An antibody Fv against bacterial ribosomal protein uL29

We begin with an antibody Fv modelled against bacterial uL29, a protein of the large ribosomal subunit, where it sits on helices and their neighbouring loops.

Here is the starting design: VH: QVQLVQSGAEVKKPGASVKVSCKASGYTFTDFSIHWVRQAPGQGLEWMGYIIPSTGFTKYAQNFQDRVTMTRDTSISTAYMELSRLRSDDTAVYYCARRKDGRLGNEFFAYWGQGTTVTVSS VL: DIVMSQSPSSLSASVGDRVTITCKSSQSLNDSRGREYLLAWYQQKPGKSPKLLIYWASNRESGVPDRFSGSGSGTDFTLTISSLQPEDFATYYCQQSLSGKTFGQGTKLEIK

And here is the target: MKNSEILNLTTEEIVDQIAEERTTLSKLKFAHAVSAIENPNRIKYARKAIARLQTELSNRKSADASTEGETATEAQ

A model of the two together, with the target as the first chain:
């Protein structure tokens, strides 16, 4: 998922995507541990996807905190 | 101009499936989630879930988890909702909806399809 | 899940009246900053799709007449129509967007 697509997600949709990617990552880790299947790139891509989503979620929380003591900013 | 145009009315028997389409125009289809909301006769609005068109990710309301499938075809900017094992209490108008433009933390539905009446009767 | 309760379930009023419809949520609808309320109001006429009237509890959507206003905070929200018009016959719904999407059960407004 591109960063521009992540920016268009609502905060709730980001949380939902993180949950889905964590489930996928857990399944991939189990399959890797049980058999010599390999696609370690799928595990790496899942971790990167989670990291990108978490970064955007954190950026939104930081933006919220930075408006402390000022008039609330209406989302566009 | 954002428009969501849905497929026509359906009459189904109990146990069948129905697939409703929602064709989007006037914006970049892959940029926004499509939500589905239904309304039984004389009743309120019930959210069913959403799809993210760019990835195909879906989240379903708990009541529909076992029976609903949401899909899309990005080449024709169209979202689909399929409800299986229909019962008479699935008789409703089914809407697709999209959020307001702009960056919102959570969404409010500014754009609605015209609705698709699904009647389930013996 | 966040439960949304509207009152009254129906009401009748005359053209020119001021009417209010209330919506209560089972938990506070503040966003993560505590300054914005994730509450919308919709109008639905018979046989038509819902129409967004108010978002963020108090912001009027483009094209919505000035007689419609929203207010409230936390768990208690109000839609006000300051001078009722014949075309305002409809059912009105509140909706939360903090966690999932939950609509109130609706308020049917009949004009005498």
């Amino acid at each position: 998922m591109k960063n521009s697509e992540i920016l268009n997600l609502t905060t709730e949709e980001i949380v939902d995507q993180i949950a889905e990617e964590r489930t996928t990552l857990s399944k991939l880790k189990f399959a890797h541990a049980v058999s010599a299947i390999e696609n370690p790139n799928r595990i790496k891509y899942a971790r990167k996807a989670i990291a990108r989503l978490q970064t955007e979620l954190s950026n939104r929380k930081s933006a919220d905190a930075s408006t402390e003591g000022e008039t609330a900013t209406e989302a566009q | 101009q954002v428009q969501l145009v849905q497929s026509g009315a359906e009459v189904k028997k109990p146990g069948a499936s129905v697939k409703v389409s929602c064709k989007a125009s006037g914006y970049t289809f892959t940029d926004f989630s499509i939500h589905w909301v239904r309304q039984a006769p004389g009743q309120g609005l019930e959210w069913m879930g959403y799809i993210i068109p760019s990835t195909g990710f879906t989240k379903y309301a708990q009541n529909f988890q076992d029976r609903v499938t949401m899909t899309r075809d990005t080449s024709i900017s169209t979202a689909y909702m399929e409800l299986s094992r229909l019962r008479s209490d699935d008789t409703a108008v089914y809407y697709c909806a999209r959020r307001k433009d702009g960056r919102l933390g959570n969404e409010f539905f500014a754009y609605w399809g015209q609705g698709t009446t699904v009647t389930v009767s013996s | 899940d966040i439960v949304m309760s509207q009152s009254p379930s129906s009401l009748s009023a005359s053209v020119g009246d001021r009417v209010t419809i209330t919506c209560k949520s089972s938990q506070s609808l503040n966003d993560s900053r505590g300054r914005e309320y994730l509450l919308a109001w919709y109008q639905q006429k018979p046989g038509k799709s819902p129409k967004l009237l108010i978002y963020w509890a108090s912001n009027r959507e483009s094209g919505v007449p000035d007689r419609f206003s929203g207010s409230g905070s936390g768990t208690d929200f109000t839609l006000t129509i300051s001078s009722l018009q014949p075309e305002d016959f409809a059912t009105y719904y509140c909706q939360q967007s903090l966690s999932g999407k939950t609509f109130g059960q609706g308020t049917k407004l009949e004009i005498k």

Every structure and effect on binding here is a computed estimate, presumably reasonable, but never measured. Numbering runs sequentially along each chain; binder residues carry VH or VL, and untagged residues are the target's.

VH Phe57 rests against the target's Asp16, Gln17 and Glu20. Asp16 also takes a hydrogen bond from VH Tyr50 and a salt bridge from VH Lys59. VH Asp31, VH Ser33 and VH Glu107 hydrogen-bond to Asn8, Glu13 and Thr10, respectively. VL Lys101 pairs with Glu12, and VL Arg33 leans on Asp64. We compare each variant with the parent, the best design up to that point.

The model says that VH p.Asp31Asn with VL p.Ser97Ala strengthens the interface, so both carry forward. VH Asn31 keeps the hydrogen bond to Asn8 and adds packing there, while VL residue 97 only grazes Glu12 either way. The pose also shifts, bringing VH Arg103 against Glu70, and we cannot credit either substitution alone.

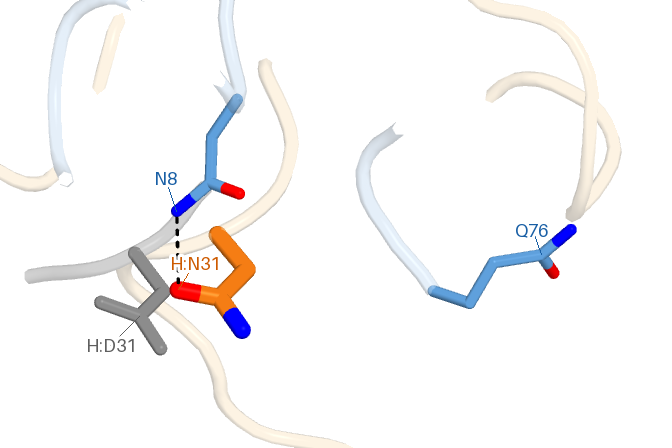
VH p.Asp31Asn is shown with target Asn8 and Gln76, the old side chain in gray, the new in orange and the target residues in blue. Dashes in these pictures mark polar contacts in a single prediction; the text counts only contacts that most of the models share.

VH p.Phe57Asp with VH p.Arg103Lys yields a binder predicted to grip less firmly, and the parent stays. The aromatic packing at VH position 57 gives way to a carboxylate near Glu21, probably a repulsive pairing. VH Lys103 keeps none of the arginine's packing or backbone hydrogen bonding with Glu70 and Glu74.

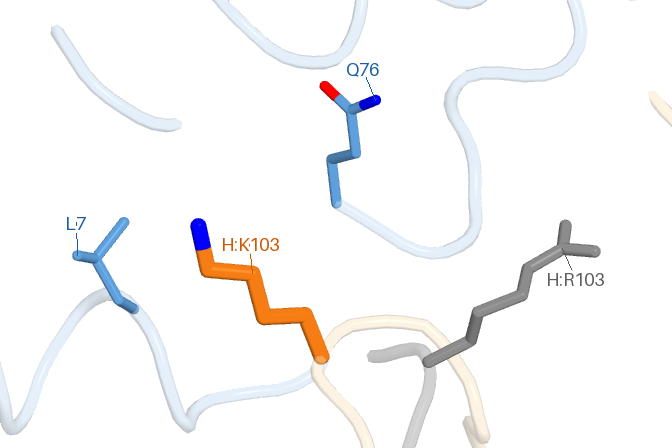
VH p.Arg103Lys appears with target Leu7 and Gln76, the old binder laid onto the new pose.

VH p.Phe32His and VH p.Gly102Ser, applied to this parent, give a looser binder in the model. Both new side chains reach Asn8, but in the shifted pose VH Asn31 trades its packing and hydrogen bond there for a backbone bond, and VH Arg103 stops packing against Glu70. New contacts may simply displace better ones.

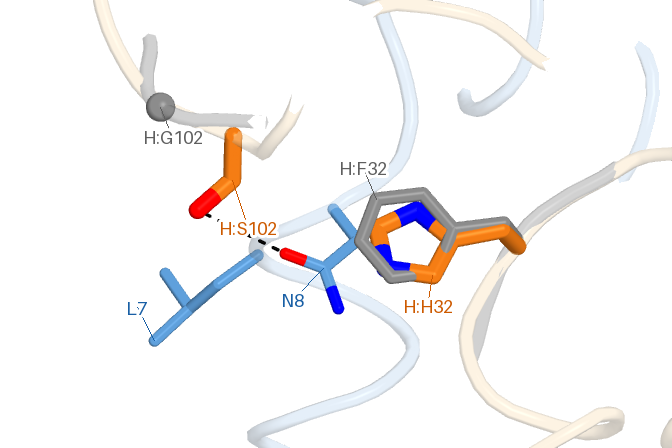
VH p.Phe32His and VH p.Gly102Ser appear with target Leu7 and Asn8, the old binder laid onto the new pose.

The short version for VH p.Tyr50Phe with VH p.Phe57Pro: much worse predicted binding. The model cannot place this binder reliably, so we have no new contacts to read. Chemically, we lose the hydroxyl that bonds to Asp16 and the ring that covers it, and proline may also distort the loop.

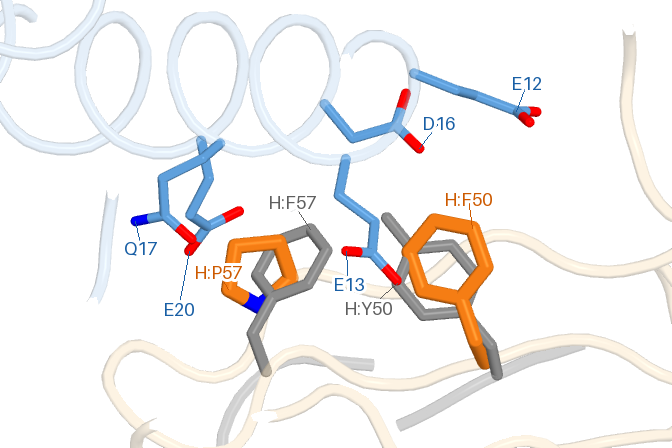
VH p.Tyr50Phe and VH p.Phe57Pro are shown with target Glu13, Asp16, Gln17 and Glu20.

For VH p.Ser33Asp with VH p.Gly102Ser, the predicted direction of binding is downward. VH Asp33 replaces a hydrogen bond to Glu13 with a negative charge beside it, a plausible penalty. VH Ser102 finds no lasting partner, and VH Ser54 slips off Glu5.

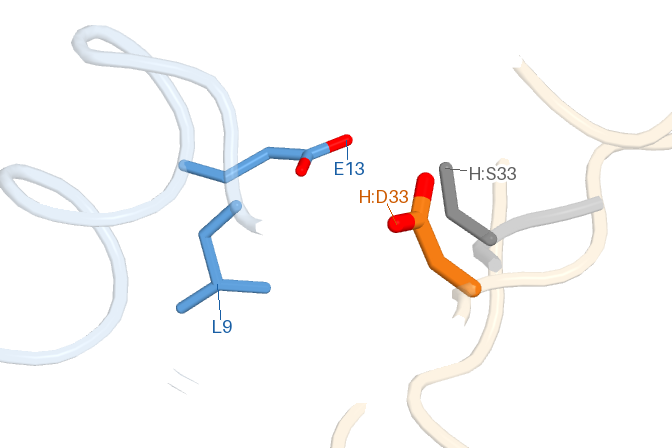
VH p.Ser33Asp is drawn with target Leu9 and Glu13.

The model says that VH p.Glu107Pro strengthens the interface, and this variant becomes the parent. The glutamate hydrogen-bonds to Thr10 but sits close to the like charge of Glu12. Proline gives up that bond and keeps the packing on Thr10, so relief of repulsion may outweigh the loss. As the pose adjusts, VH His35 bonds to Glu13 and VH Phe32 settles against Asn8, although VH Asn31 loses its bond to Asn8.

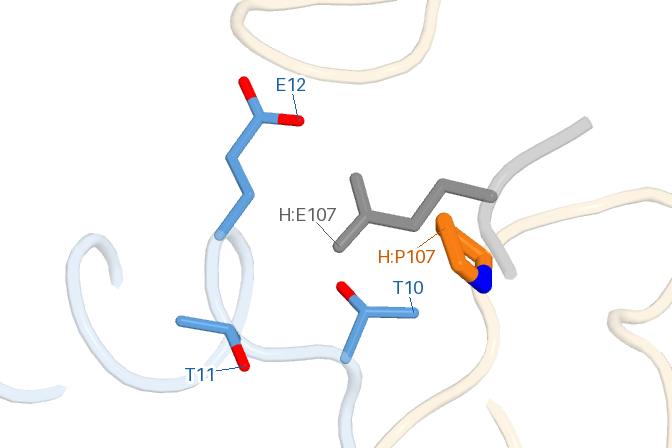
VH p.Glu107Pro is shown with target Thr10, Thr11 and Glu12.

VH p.Asn106Asp with VH p.Pro107Tyr yields a binder expected to hold the target less firmly. VH Asp106 now packs against Thr10, while the bulky tyrosine leaves it and only brushes Thr11 and Glu12. The bond from VH His35 to Glu13 disappears. Either the bulk or the added acid could be responsible.

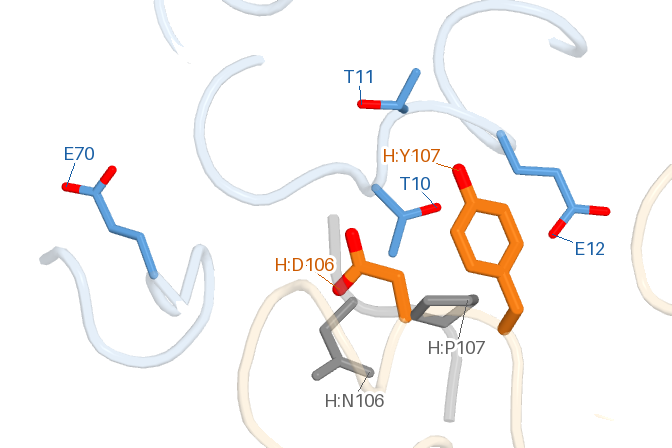
VH p.Asn106Asp and VH p.Pro107Tyr appear with target Thr10, Thr11 and Glu12.

VH p.Phe57Gln, applied alone, gives a far looser binder in the prediction. Glutamine finds a hydrogen bond to Glu21 but abandons the packing across Asp16, Gln17 and Glu20, and VH Lys59 loses its salt bridging as the pose moves. Even acidic side chains have methylene groups for a ring to lie on, and this ring seems to steady its neighbours too.

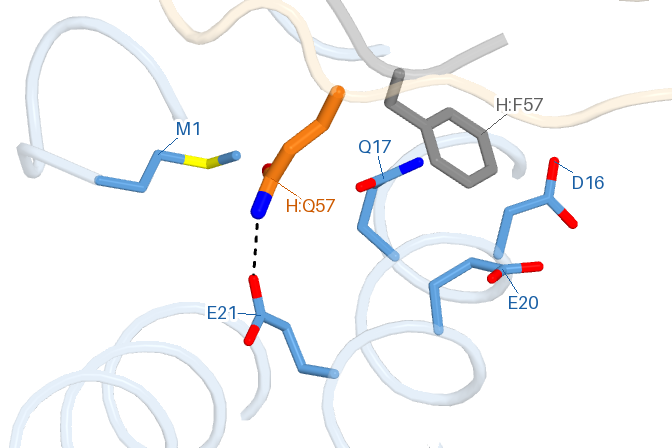
VH p.Phe57Gln is drawn with target Asp16, Gln17, Glu20 and Glu21.

The short version for VH p.Phe32Tyr with VH p.Thr55Ser: we expect worse binding. VH Tyr32 leaves Asn8 and hardly reaches Glu74, while VH residue 55 stays at the fringe of Met1 and Gln17. The shifted pose also costs packing on Glu5 and Lys61, which may contribute.

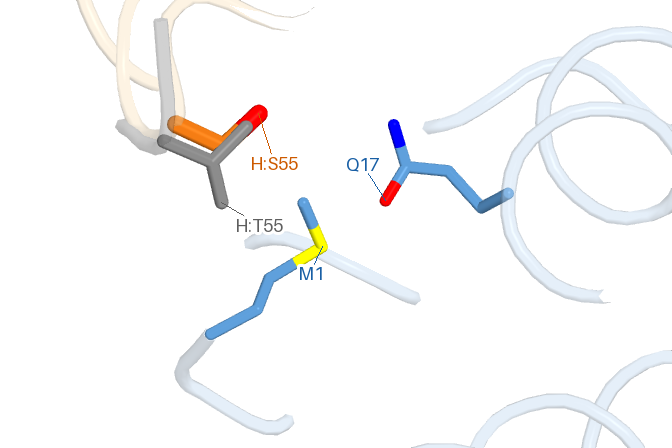
VH p.Thr55Ser is shown with target Met1 and Gln17.

For VL p.Arg33Trp with VL p.Glu36Tyr, predicted binding moves upward, and both join the parent. Where the arginine packs only against Lys61, tryptophan spreads across Thr11, Leu57, Arg60 and Lys61. Its broad ring plausibly suits the leucine and the long aliphatic stems of the basic residues. VL Tyr36 scarcely meets Asp64 but removes a negative charge beside it, so either substitution may help.

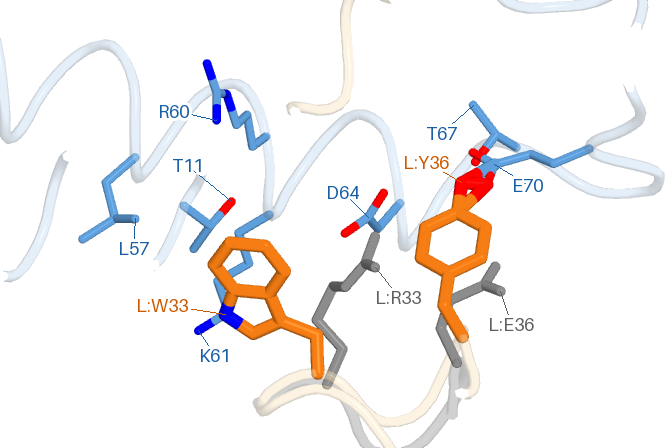
VL p.Arg33Trp and VL p.Glu36Tyr appear with target Thr11, Leu57, Arg60, Lys61 and Asp64.

The model says that VH p.Arg103Glu with VL p.Trp33Leu weakens the interface. The smaller leucine keeps Arg60 and Lys61 but no longer covers Thr11 or Leu57. VH residue 103 goes from glancing contact with Glu56 and Arg60 to nothing steady. Lost packing is a reasonable explanation, though the charge reversal may also matter.

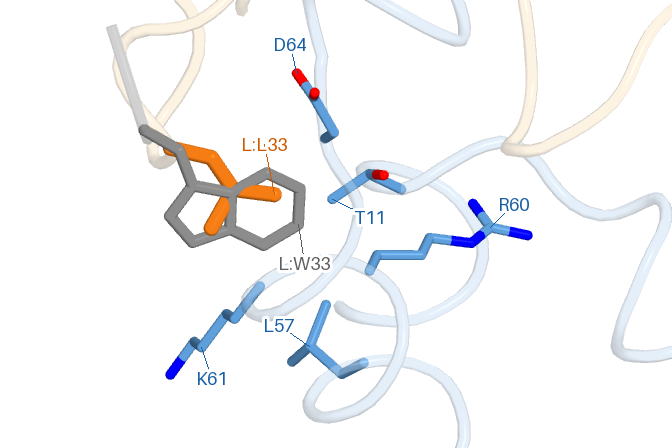
VL p.Trp33Leu is drawn with target Thr11, Leu57, Arg60 and Lys61.

VH p.Thr55Val with VH p.Asp101Asn yields a binder predicted to grip about as firmly as the parent, which we keep. Both positions start with only marginal contact; now valine packs against Met1 and asparagine against Glu74. These partners lie near the target's termini, where contacts may be worth little.

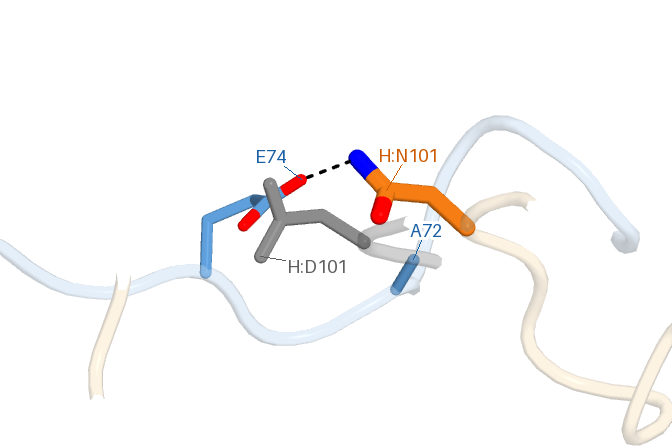
VH p.Asp101Asn is shown with target Ala72 and Glu74.

VH p.Asn31Asp, applied to this parent, gives a roughly equivalent binder in the model, so asparagine stays. Both side chains bond to and pack against Ser4. Aspartate brings its charge near Glu5, and VL Trp33 loses Thr11 and Leu57; the contacts do not explain why this costs so little.

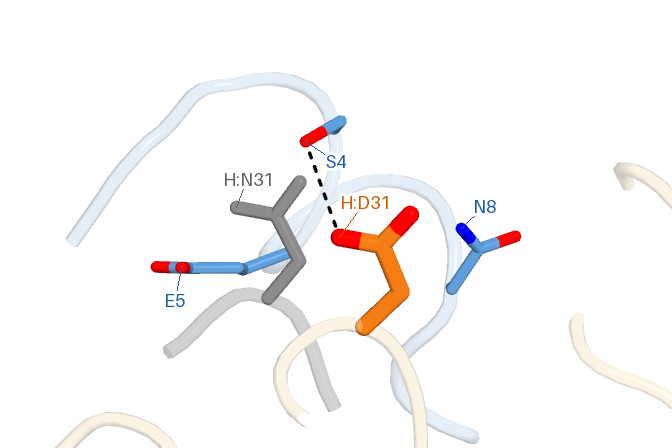
VH p.Asn31Asp appears with target Ser4, Glu5 and Asn8.

The short version for VH p.Phe57Lys with VH p.Arg99Tyr: far worse computed binding. Lysine exchanges the ring's packing for a salt bridge to Glu20. Tyrosine drops the arginine's hold on Asn8, including the bond to its backbone, and engages Thr10 and Glu13 instead. The pose moves, breaking the bonds from VH Ser33 to Glu13 and VH Tyr50 to Asp16. Complementary charge apparently cannot make up for all that.

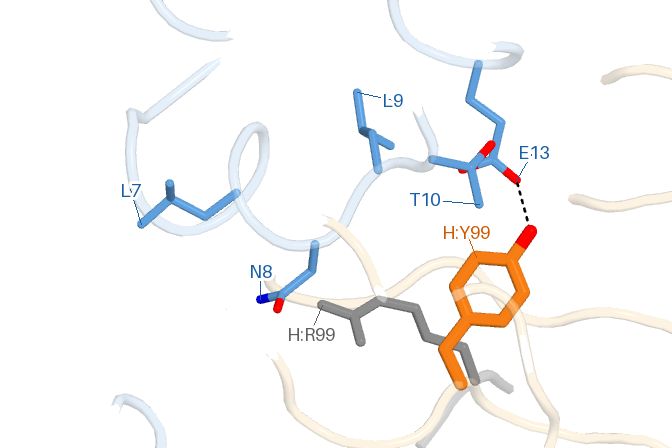
VH p.Arg99Tyr is drawn with target Asn8, Thr10 and Glu13.

For VH p.Lys59Gln with VH p.Gly102Tyr, the predicted direction of binding is steeply downward. Glutamine still lies against Asp16 but cannot form the salt bridge. Tyrosine replaces a glycine without steady contacts and merely skims Gly69 and Ala72. The lost ion pair is the visible suspect, although the loop may also need glycine's flexibility.

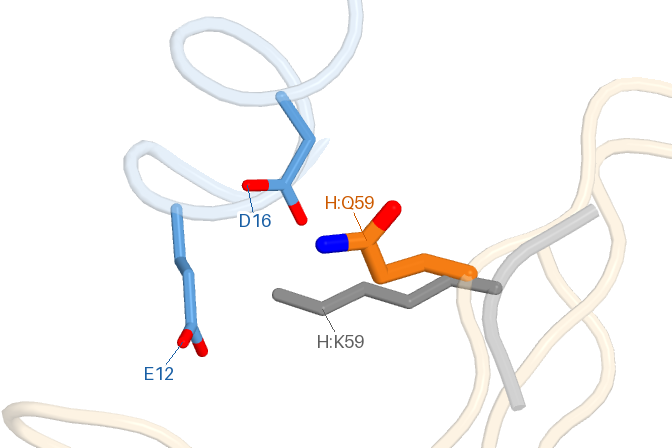
VH p.Lys59Gln is shown with target Glu12 and Asp16.

The model says that VH p.His35Asn with VL p.Tyr36His leaves the interface about as strong, and neither is kept. The hydrogen bond to Glu13 and the faint touch on Asp64 both vanish, along with some packing by VH Arg99 and VL Trp33. Those contacts seem dispensable in this setting.

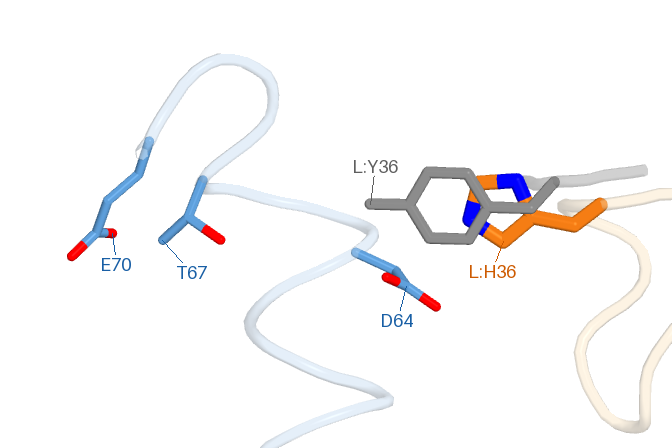
VL p.Tyr36His appears with target Asp64, Thr67 and Glu70.

The best design overall therefore carries VH p.Asp31Asn, VH p.Glu107Pro, VL p.Arg33Trp, VL p.Glu36Tyr and VL p.Ser97Ala. Its predicted binding is far better than the start's, and its interface is modelled with confidence.

Here is its sequence: VH: QVQLVQSGAEVKKPGASVKVSCKASGYTFTNFSIHWVRQAPGQGLEWMGYIIPSTGFTKYAQNFQDRVTMTRDTSISTAYMELSRLRSDDTAVYYCARRKDGRLGNPFFAYWGQGTTVTVSS VL: DIVMSQSPSSLSASVGDRVTITCKSSQSLNDSWGRYYLLAWYQQKPGKSPKLLIYWASNRESGVPDRFSGSGSGTDFTLTISSLQPEDFATYYCQQALSGKTFGQGTKLEIK

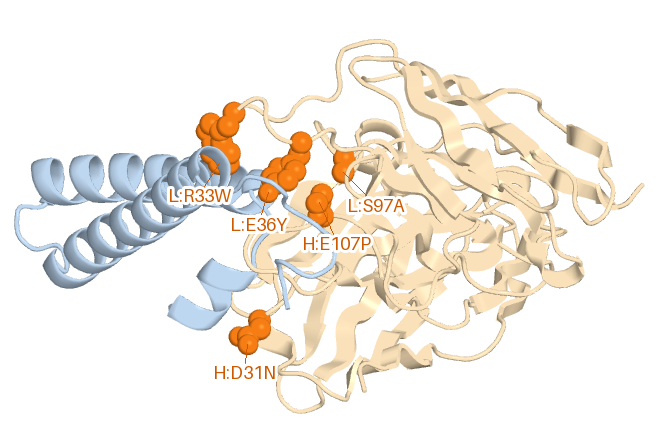
The whole final complex shows the target in pale blue and the binder in pale orange, with side chains that differ from the start as orange spheres.

So what does this target want? The predictions favor phenylalanine at VH 57, lying across Asp16, Gln17 and Glu20; every variant replacing it fares worse, including the one that changes nothing else. They favor compact, uncharged proline at VH 107 against Thr10. On the evidence of paired substitutions, they also favor VH Tyr50 and VH Lys59 holding Asp16, a small hydrogen-bond donor at VH 33 for Glu13, VH Arg99 at Asn8, and a broad aromatic at VL 33 by Leu57, Arg60 and Lys61. VL Gly100 and VL Lys101 hold Glu12, though no variant tests them.

The predictions are more tolerant at VH 31 and VH 35, and accept tyrosine or histidine at VL 36. They argue against placing acids beside Glu12, Glu13 or Glu21, and against trading the central aromatic packing for an isolated hydrogen bond or salt bridge.